Biochemist: The target is chorismate mutase from Ignavibacteria: MLSVKKYEDIHKLSDEEKLLLLRKCRKRIDLFDKILVYILNKRTDVAVLIGRVKISLGQPIYSPDRERDVSEKINRSNKGPLSRESLDRIYERILDESRSTQKAESSKINAK

The starting antibody Fv, numbered sequentially along each chain, is: VH: QVQLLESGAVLARPGTSVKISCKASGFDLTKHFIHWVKQRPGQGLEWIGGNTAELGDTMYDPKFQGRVTITADTSTSTVFMELSSLRSEDTAVYYCARIGTPHGGYWGQGTLVTVSS VL: DIQMTQSPSSLSASVGDRVTITCKASQDVWIGLSWYQQKPEKAPKSLIYYINRLYDGVPSRFSGSGSGTDYTLTISSLQPEDFATYYCLQGYEAPVTFGGGTKVEIK

Folding the sequences together gives this model.
């Protein structure tokens, strides 16, 4: 079980134990990265659909007030170790790229 | 023939509030994003805010934040814009509109609000 | 906020002239660009949505073009009923913003 608490004193491990732990951590990060990519793309699929609905309604796709609401929601869920500031920066990138994808997908409709 | 119908002209004193209604014939406007637009005498068009009432999605221009409230009554398919703490520069025609959509661009007839100093 | 700079602010033209009005956005507004016509003492009339799509009943002499930050409304042969003020609007990002308007007057 990979736990920061369990391995607070890393220098008590043998060299072989350190190498084994590193391999396990790298495998775990690789798994999380696959999950992150999948979730980001699923989130983006939903964002594209939201953009299509908003366009049809005549509603602005982007609103600074709405993005502030997203920031408040995600920070209420945050249990660390990421700081609020770090999480806000990450979501800024996610939201920016989602908007870029919304633009690209909706341009296909208008290019007809 | 689809039109948006706004409530009648208002004469108001500074510091009071005004509430303007907007209702459509032929569709339920609470299911669409309805814009509110201000036009001072001899001036251009200025966006105030808007909402899709059934979604609860409401947006305001920061210049009006805190003085404007956009609401709806879904049972009567009516949207409202209330402007408080009225000033002389709030003397204007106020429009509701369903615009920027493929299914037509509808404007209300405009509501003249006059704030006497 | 996205600012819309419309030019010219006014122009004089004769019936039959080709009229061109431009809007420049401070940022890419994608397809969220629309055009409106307004006559004195009247509500605006919607002409064009999504940059270049005409609403039903709008004469084919009106056309829109552009992409990114630069947009154009063209009237191919000005008619007497076209003397009015024209506005562009970006509806992509809140706050929604209008151009300053272009008054088209008889010469």
């Amino acid at each position: 079980m990979l736990s920061v608490k369990k391995y607070e004193d890393i220098h008590k491990l043998s060299d072989e134990e350190k190498l084994l732990l590193l391999r396990k951590c790298r495998k775990r990060i690789d798994l999380f990265d696959k999950i992150l990519v999948y979730i980001l793309n699923k989130r983006t699929d939903v964002a594209v659909l939201i953009g299509r609905v908003k366009i049809s309604l005549g509603q602005p796709i982007y609103s600074p007030d709405r993005e502030r609401d997203v920031s408040e929601k995600i920070n209420r869920s945050n249990k660390g170790p990421l700081s609020r500031e770090s999480l806000d920066r990450i979501y800024e990138r996610i939201l920016d790229e989602s908007r870029s994808t919304q633009k690209a997908e909706s341009s296909k409709i208008n290019a007809k | 023939q689809v039109q948006l119908l706004e409530s009648g002209a208002v004469l108001a004193r500074p510091g009071t509030s005004v509430k303007i209604s907007c209702k459509a014939s032929g569709f339920d406007l609470t299911k669409h994003f309805i814009h509110w637009v201000k036009q001072r005498p001899g001036q251009g068009l200025e966006w105030i805010g808007g909402n899709t009432a059934e979604l609860g999605d409401t947006m305001y221009d920061p210049k009006f934040q805190g003085r404007v409230t956009i609401t709806a009554d879904t049972s009567t398919s009516t949207v409202f814009m209330e402007l408080s703490s009225l000033r002389s520069e709030d003397t204007a025609v106020y429009y509701c509109a369903r615009i920027g959509t493929p299914h037509g661009g509808y404007w209300g007839q405009g509501t003249l609000v006059t704030v006497s100093s | 906020d996205i600012q819309m700079t419309q030019s010219p602010s006014s122009l004089s033209a004769s019936v039959g002239d080709r009229v061109t009005i431009t809007c420049k956005a401070s940022q890419d507004v994608w397809i969220g660009l629309s055009w409106y016509q307004q006559k004195p003492e009247k509500a605006p009339k919607s002409l064009i949505y999504y940059i270049n799509r005409l609403y039903d009943g709008v004469p084919s002499r009106f056309s829109g073009s552009g992409s990114g930050t630069d947009y154009t409304l063209t009237i191919s042969s000005l008619q007497p009923e076209d003397f009015a003020t024209y506005y562009c609007l970006q509806g992509y990002e809140a706050p929604v913003t209008f151009g300053g308007g272009t008054k088209v007057e008889i010469k």

Structural biologist: All structures and binding effects here are computed predictions, not measurements.

Biochemist: What happens with VH F33W/H35L and VL Y50N?

Structural biologist: The modelled interaction gets weaker. Originally, VH F33 in CDR-H1 lies against the target's G58–P60 loop, VH H35 hydrogen-bonds to that loop's backbone, and VL Y50 touches target I55. Tryptophan may crowd the loop and leucine has no hydrogen-bonding side chain, but the mutant cannot be placed reliably, so these are guesses.

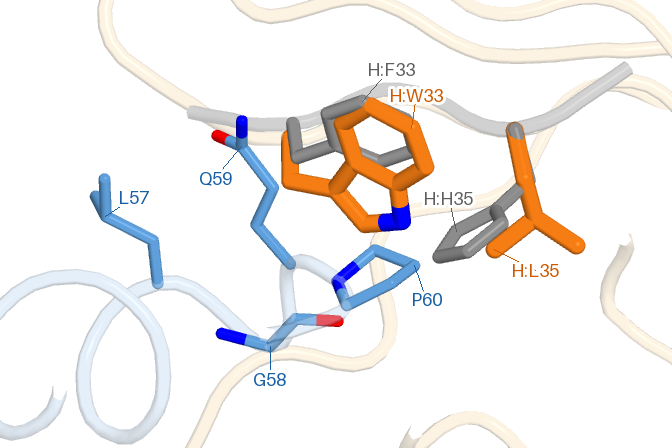
VH F33W/H35L by target L57–P60, with old side chains gray, new ones orange and target residues blue. Each close-up shows one of several predicted models, with close polar atoms joined by dashes; only those that persist from model to model count as bonds in the text.

Biochemist: Next come VH F33T/H35L and VL G91W.

Structural biologist: These are predicted to be deleterious, with no dependable pose. Threonine offers the target loop less surface than phenylalanine, while tryptophan adds bulk where VL G91 grazes target P60. VH H35L recurs but is never tested alone.

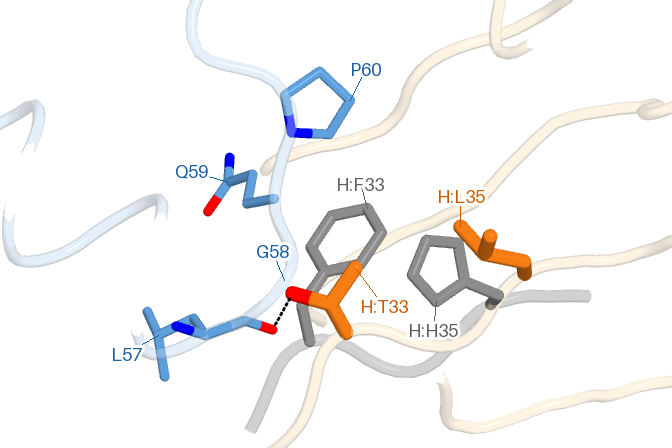
VH F33T/H35L beside target L57–P60.

Biochemist: What about VH I99A with VL D28Y/A94K?

Structural biologist: Predicted binding weakens, and the docking is uncertain. VH I99 and VL D28 only brush the target, whereas VL A94 in CDR-L3 rests on target P60 and pairs backbones with target Y62. A long, charged lysine may fit poorly there.

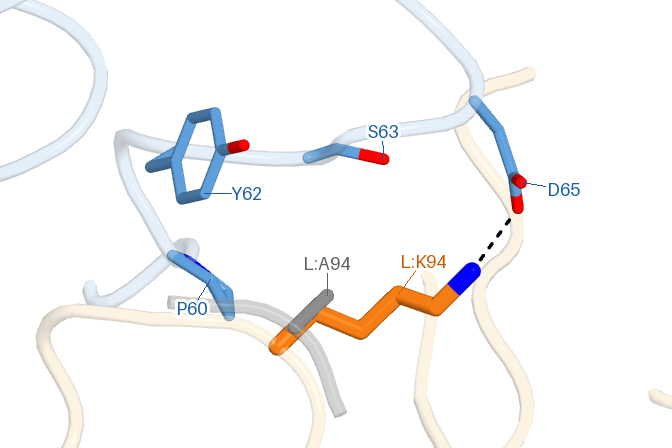
VL A94K near target P60, Y62, S63 and D65.

Biochemist: And VH T101V with VL I31A/V96Q?

Structural biologist: The modelled interaction is weaker, without a trustworthy structure. Valine lacks the hydroxyl through which VH T101 can bond to the backbone of target S56, and alanine shortens VL I31, which touches target N110. VL V96 hardly reaches the target.

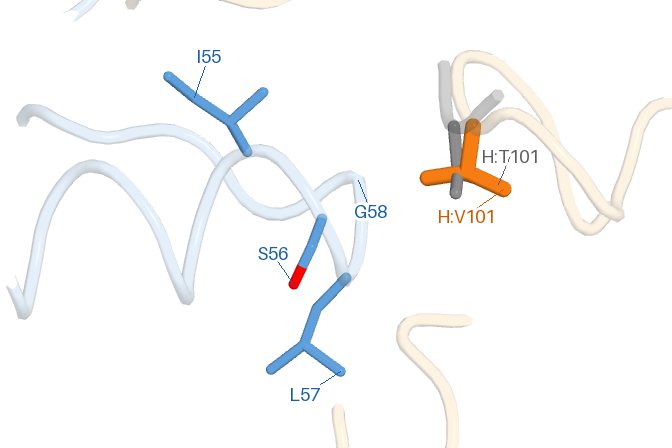
VH T101V beside target I55–G58.

Biochemist: How do VH L55I and VL I31F/Y50W fare?

Structural biologist: They are predicted to be neutral. VL F31 spreads beyond target N110 onto I55, S106 and S107. VL W50 covers target I55 and I109 but gives up hydrogen bonds to I55 and N110, so gains and losses may cancel. VH position 55 stays marginal.

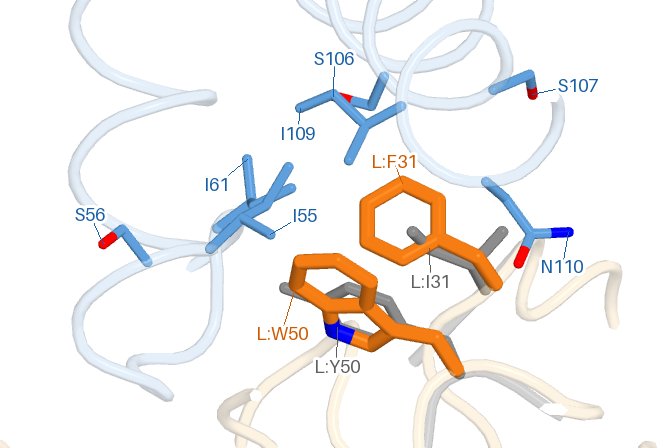
VL I31F/Y50W among target I55, S106, S107, I109 and N110.

Biochemist: Then VH T52Y/H103P with VL E93D?

Structural biologist: The modelled interaction weakens, and no clear pose emerges. Tyrosine may be too large to reproduce the hydrogen bond from VH T52 to target Q59, and aspartate shortens VL E93, which leans on target Y62. VH H103 has no consistent contact to lose.

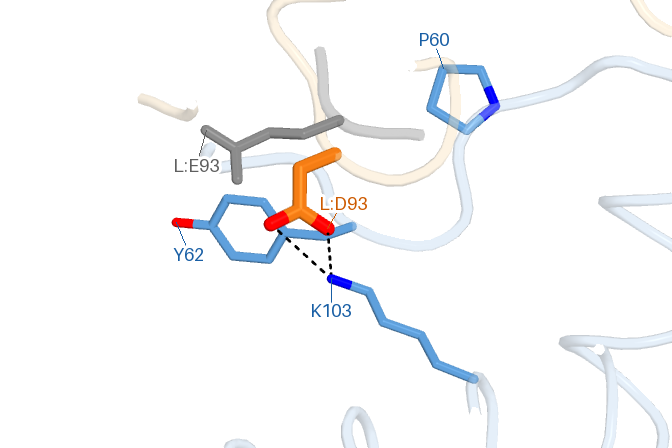
VL E93D near target P60, Y62 and K103.

Biochemist: What do VH K31F/F33H and VL N52T do?

Structural biologist: Their predicted effect is deleterious, with the placement unresolved. VH K31 and VL N52 only skim the target, which makes VH F33H my suspect: histidine is smaller and more polar than the ring covering target G58–P60.

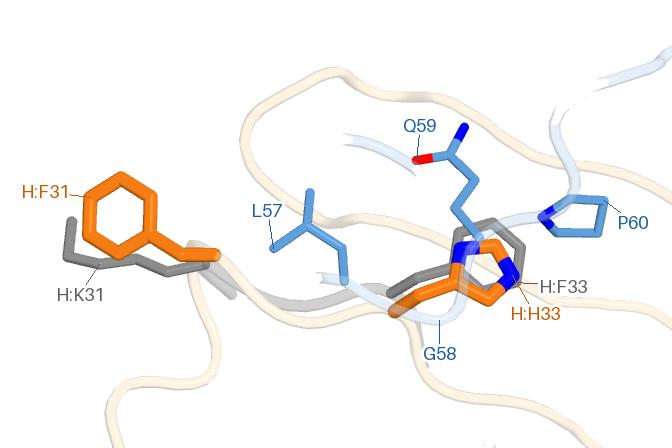
VH K31F/F33H beside target L57–P60.

Biochemist: Now VH T52D with VL W30Y/A94P.

Structural biologist: The modelled interaction gets much weaker, and no credible pose remains. Proline has no amide hydrogen, so it could break the backbone pairing of VL A94 with target Y62. The other mutations replace VH T52, a partner of target Q59, and shrink VL W30, which lies on target I61, K103 and S106.

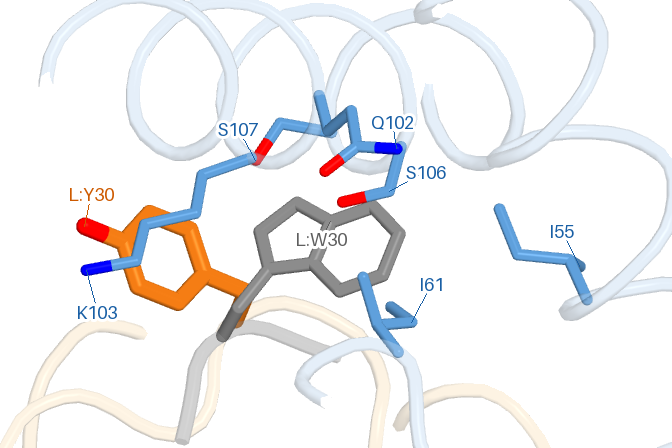
VL W30Y near target I61, K103 and S106.

Biochemist: And VL Y50I/Y92H/V96T?

Structural biologist: Predicted binding is about unchanged, so the starting design remains the running best. VL H92 keeps the backbone bonds to target I61 and Y62 but loses tyrosine's packing. VL I50 trades its hydrogen bonds and target I55 for contact with I109, while VL T96 stays peripheral. New links, from VL D28 to target K103 and VH H103 to target S56, may compensate.

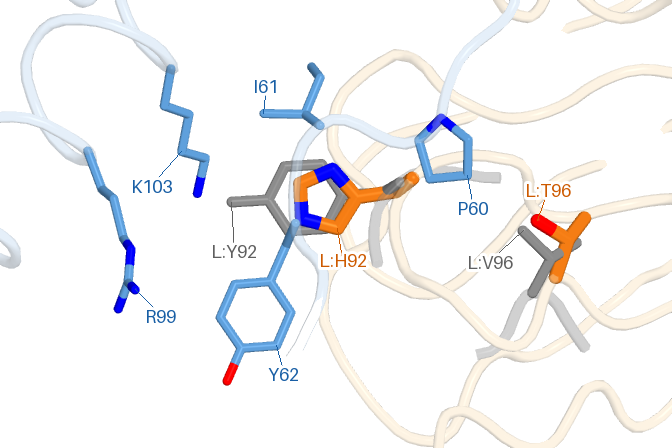
VL Y92H/V96T near target P60, I61, Y62 and K103.

Biochemist: What comes of VL D28S/R53F/E93M?

Structural biologist: They are predicted to be beneficial, and this becomes the running best. VL S28 makes a backbone hydrogen bond with target K103, and VL F53 swaps a bond to target N110 for packing on A111. VL M93 still touches target Y62, where an uncharged, greasy chain plausibly suits the ring better than glutamate. Nearby, VL W30 and I31 gain target I109, though VH T101 loses its bond to target S56.

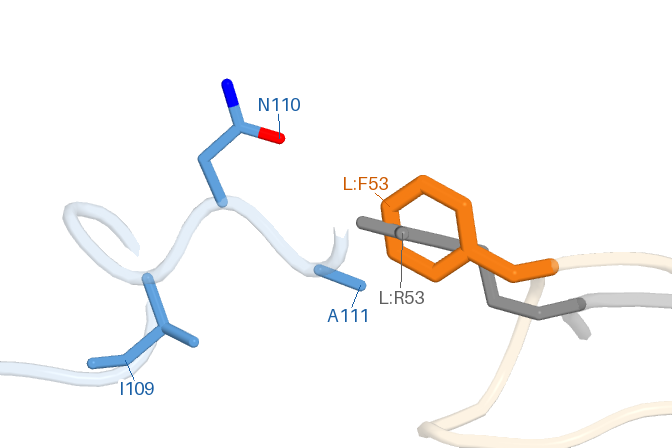
VL R53F beside target I109, N110 and A111.

Biochemist: From there, what about VL S28D/G32F/F53R?

Structural biologist: The modelled interaction gets stronger, giving a new running best. Two mutations are reversions: VL D28 now forms a salt bridge with target K103, and VL R53 bonds to the backbone of target N110. In CDR-L1, glycine 32 scarcely reached target I55, whereas phenylalanine packs against I55, I61 and S106, probably filling a largely hydrophobic gap. VH H35 loses its bond to target G58, so that bond looks dispensable.

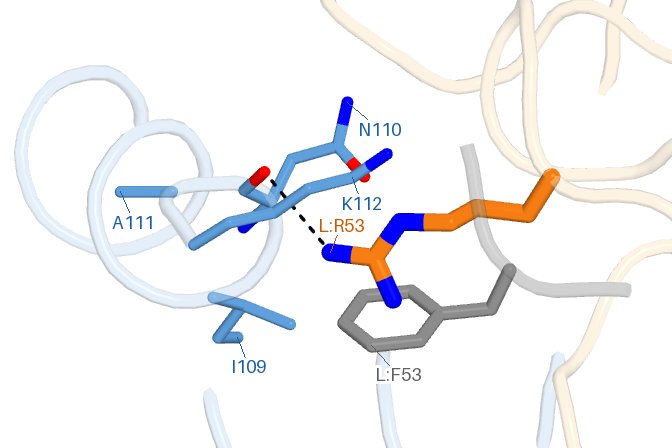
VL F53R beside target I109–K112.

Biochemist: Next is VL W30D/Y92W.

Structural biologist: This pair is predicted to be beneficial and is carried forward. VL W30 lay across target I61, R99, Q102 and K103. Aspartate keeps the K103 contact and hydrogen-bonds to target S106 and S107, fitting chemistry for hydroxyls beside a lysine. VL W92 retains the backbone pairing with target I61 and Y62 and extends onto R99 and K103. It seems to take over surface that VL W30 vacates, so the mutations may cooperate.

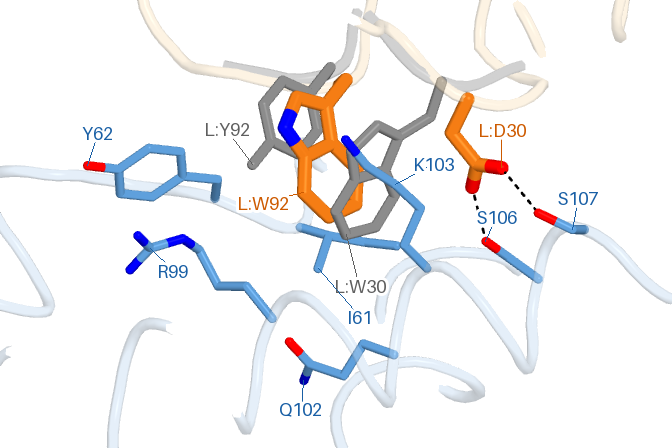
VL W30D/Y92W among target I61, Y62, R99, K103, S106 and S107.

Biochemist: How about VH T101Y with VL D30Y/R53M?

Structural biologist: The modelled interaction becomes weaker. VH Y101 gains packing along target S56–G58, but VL Y30 loses the bonds to target S106 and S107, and VL M53 those to target I109 and N110. The salt bridge from VL D28 to target K103 also disappears. The added surface apparently cannot repay these polar losses.

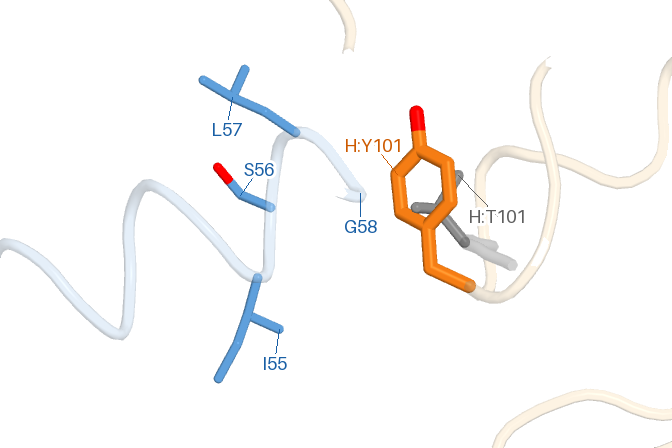
VH T101Y beside target I55–G58.

Biochemist: And VH L55N/M59A?

Structural biologist: The prediction is strongly deleterious. In CDR-H2, VH M59 lies against target Q59 and P60, and alanine is too short to keep a steady contact. VH position 55 only grazes the target with either residue, so losing methionine is the likelier cause.

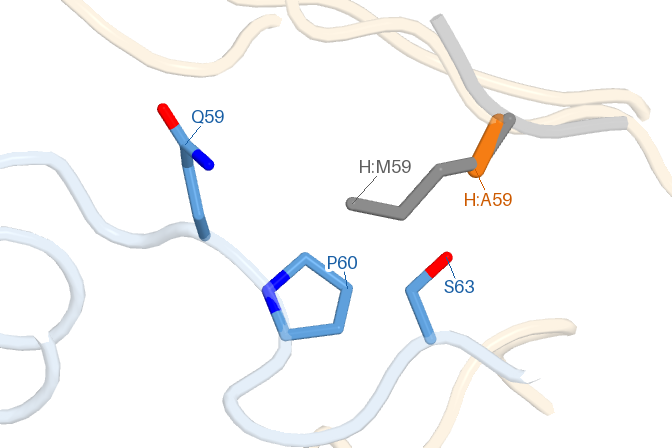
VH M59A near target Q59, P60 and S63.

Biochemist: What happens with VH F33L/D57N and VL F32Y?

Structural biologist: The modelled interaction gets far weaker. VH L33 keeps its backbone bond to target L57 and still touches G58, but no longer covers Q59 and P60. VH N57 loses aspartate's hydrogen bond to target Q59, and VH M59 slips off that residue too. VL Y32 holds target I55 and I61 but loses S106. Even conservative changes, taken together, seem to loosen the grip around target Q59.

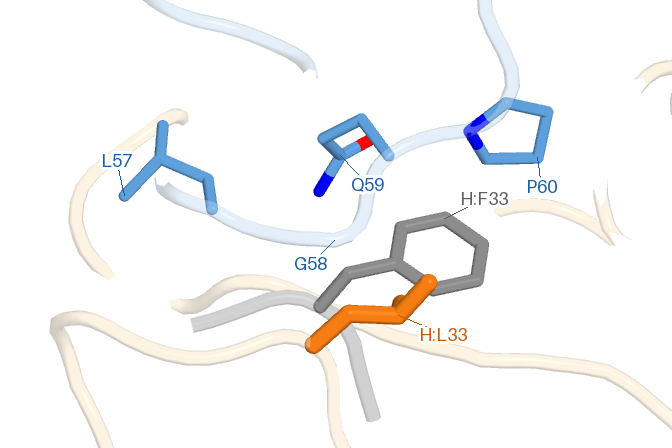
VH F33L beside target L57–P60.

Biochemist: Then VH K31R/T52L with VL R53T?

Structural biologist: Predicted binding falls sharply. VH L52 packs on target L57 and Q59 but loses threonine's hydrogen bond to Q59. VL T53 no longer reaches target I109 or N110, and VH R31 stays marginal. Since VL position 53 accepted phenylalanine in an improved design, I suspect the VH T52 loss, though nothing isolates it.

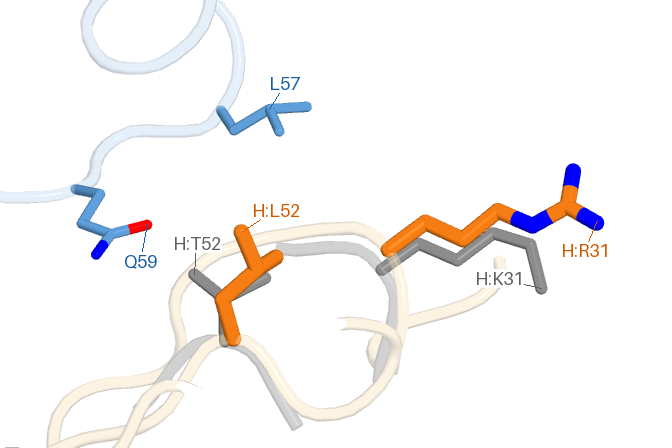
VH K31R/T52L beside target L57 and Q59.

Biochemist: Which design is best overall?

Structural biologist: The one from round twelve, carrying VL W30D/G32F/Y92W/E93M with VH unchanged. Its modelled interaction is much stronger than the starting design's, and the predicted interface is moderately confident. Its sequence is: VH: QVQLLESGAVLARPGTSVKISCKASGFDLTKHFIHWVKQRPGQGLEWIGGNTAELGDTMYDPKFQGRVTITADTSTSTVFMELSSLRSEDTAVYYCARIGTPHGGYWGQGTLVTVSS VL: DIQMTQSPSSLSASVGDRVTITCKASQDVDIFLSWYQQKPEKAPKSLIYYINRLYDGVPSRFSGSGSGTDYTLTISSLQPEDFATYYCLQGWMAPVTFGGGTKVEIK

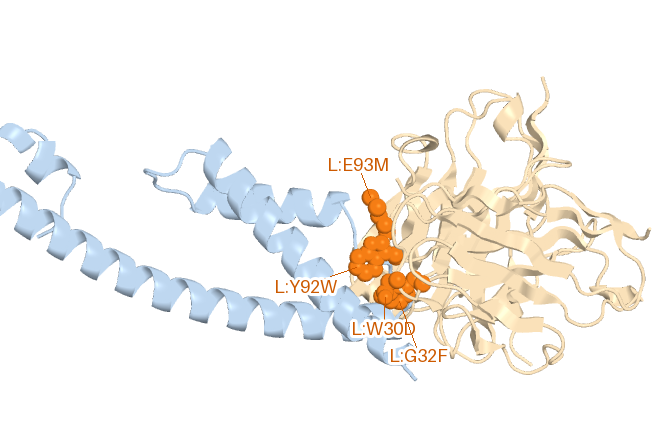
The final complex, with the target pale blue, the binder pale orange and side chains that differ from the start as orange spheres.

Biochemist: So what does this target want from a binder?

Structural biologist: Around target L57–P60, the predictions favor an aromatic ring at VH F33, hydrogen-bonding side chains at VH T52 and D57, and a long hydrophobic one at VH M59. Around target I55, I61 and Y62, they favor aromatics at VL F32 and W92, methionine at VL 93 and a small VL A94, with backbone pairing intact. The target's K103–N110 helix suits acidic VL D28 and D30 and hydrogen bonds from VL R53, while VL Y50 appears more tolerant.

They argue against replacing VH F33, T52 or M59, putting lysine or proline at VL 94, or trading the VL D30 hydrogen bonds for bulk. Because every round combines mutations, these preferences for single positions remain inferences.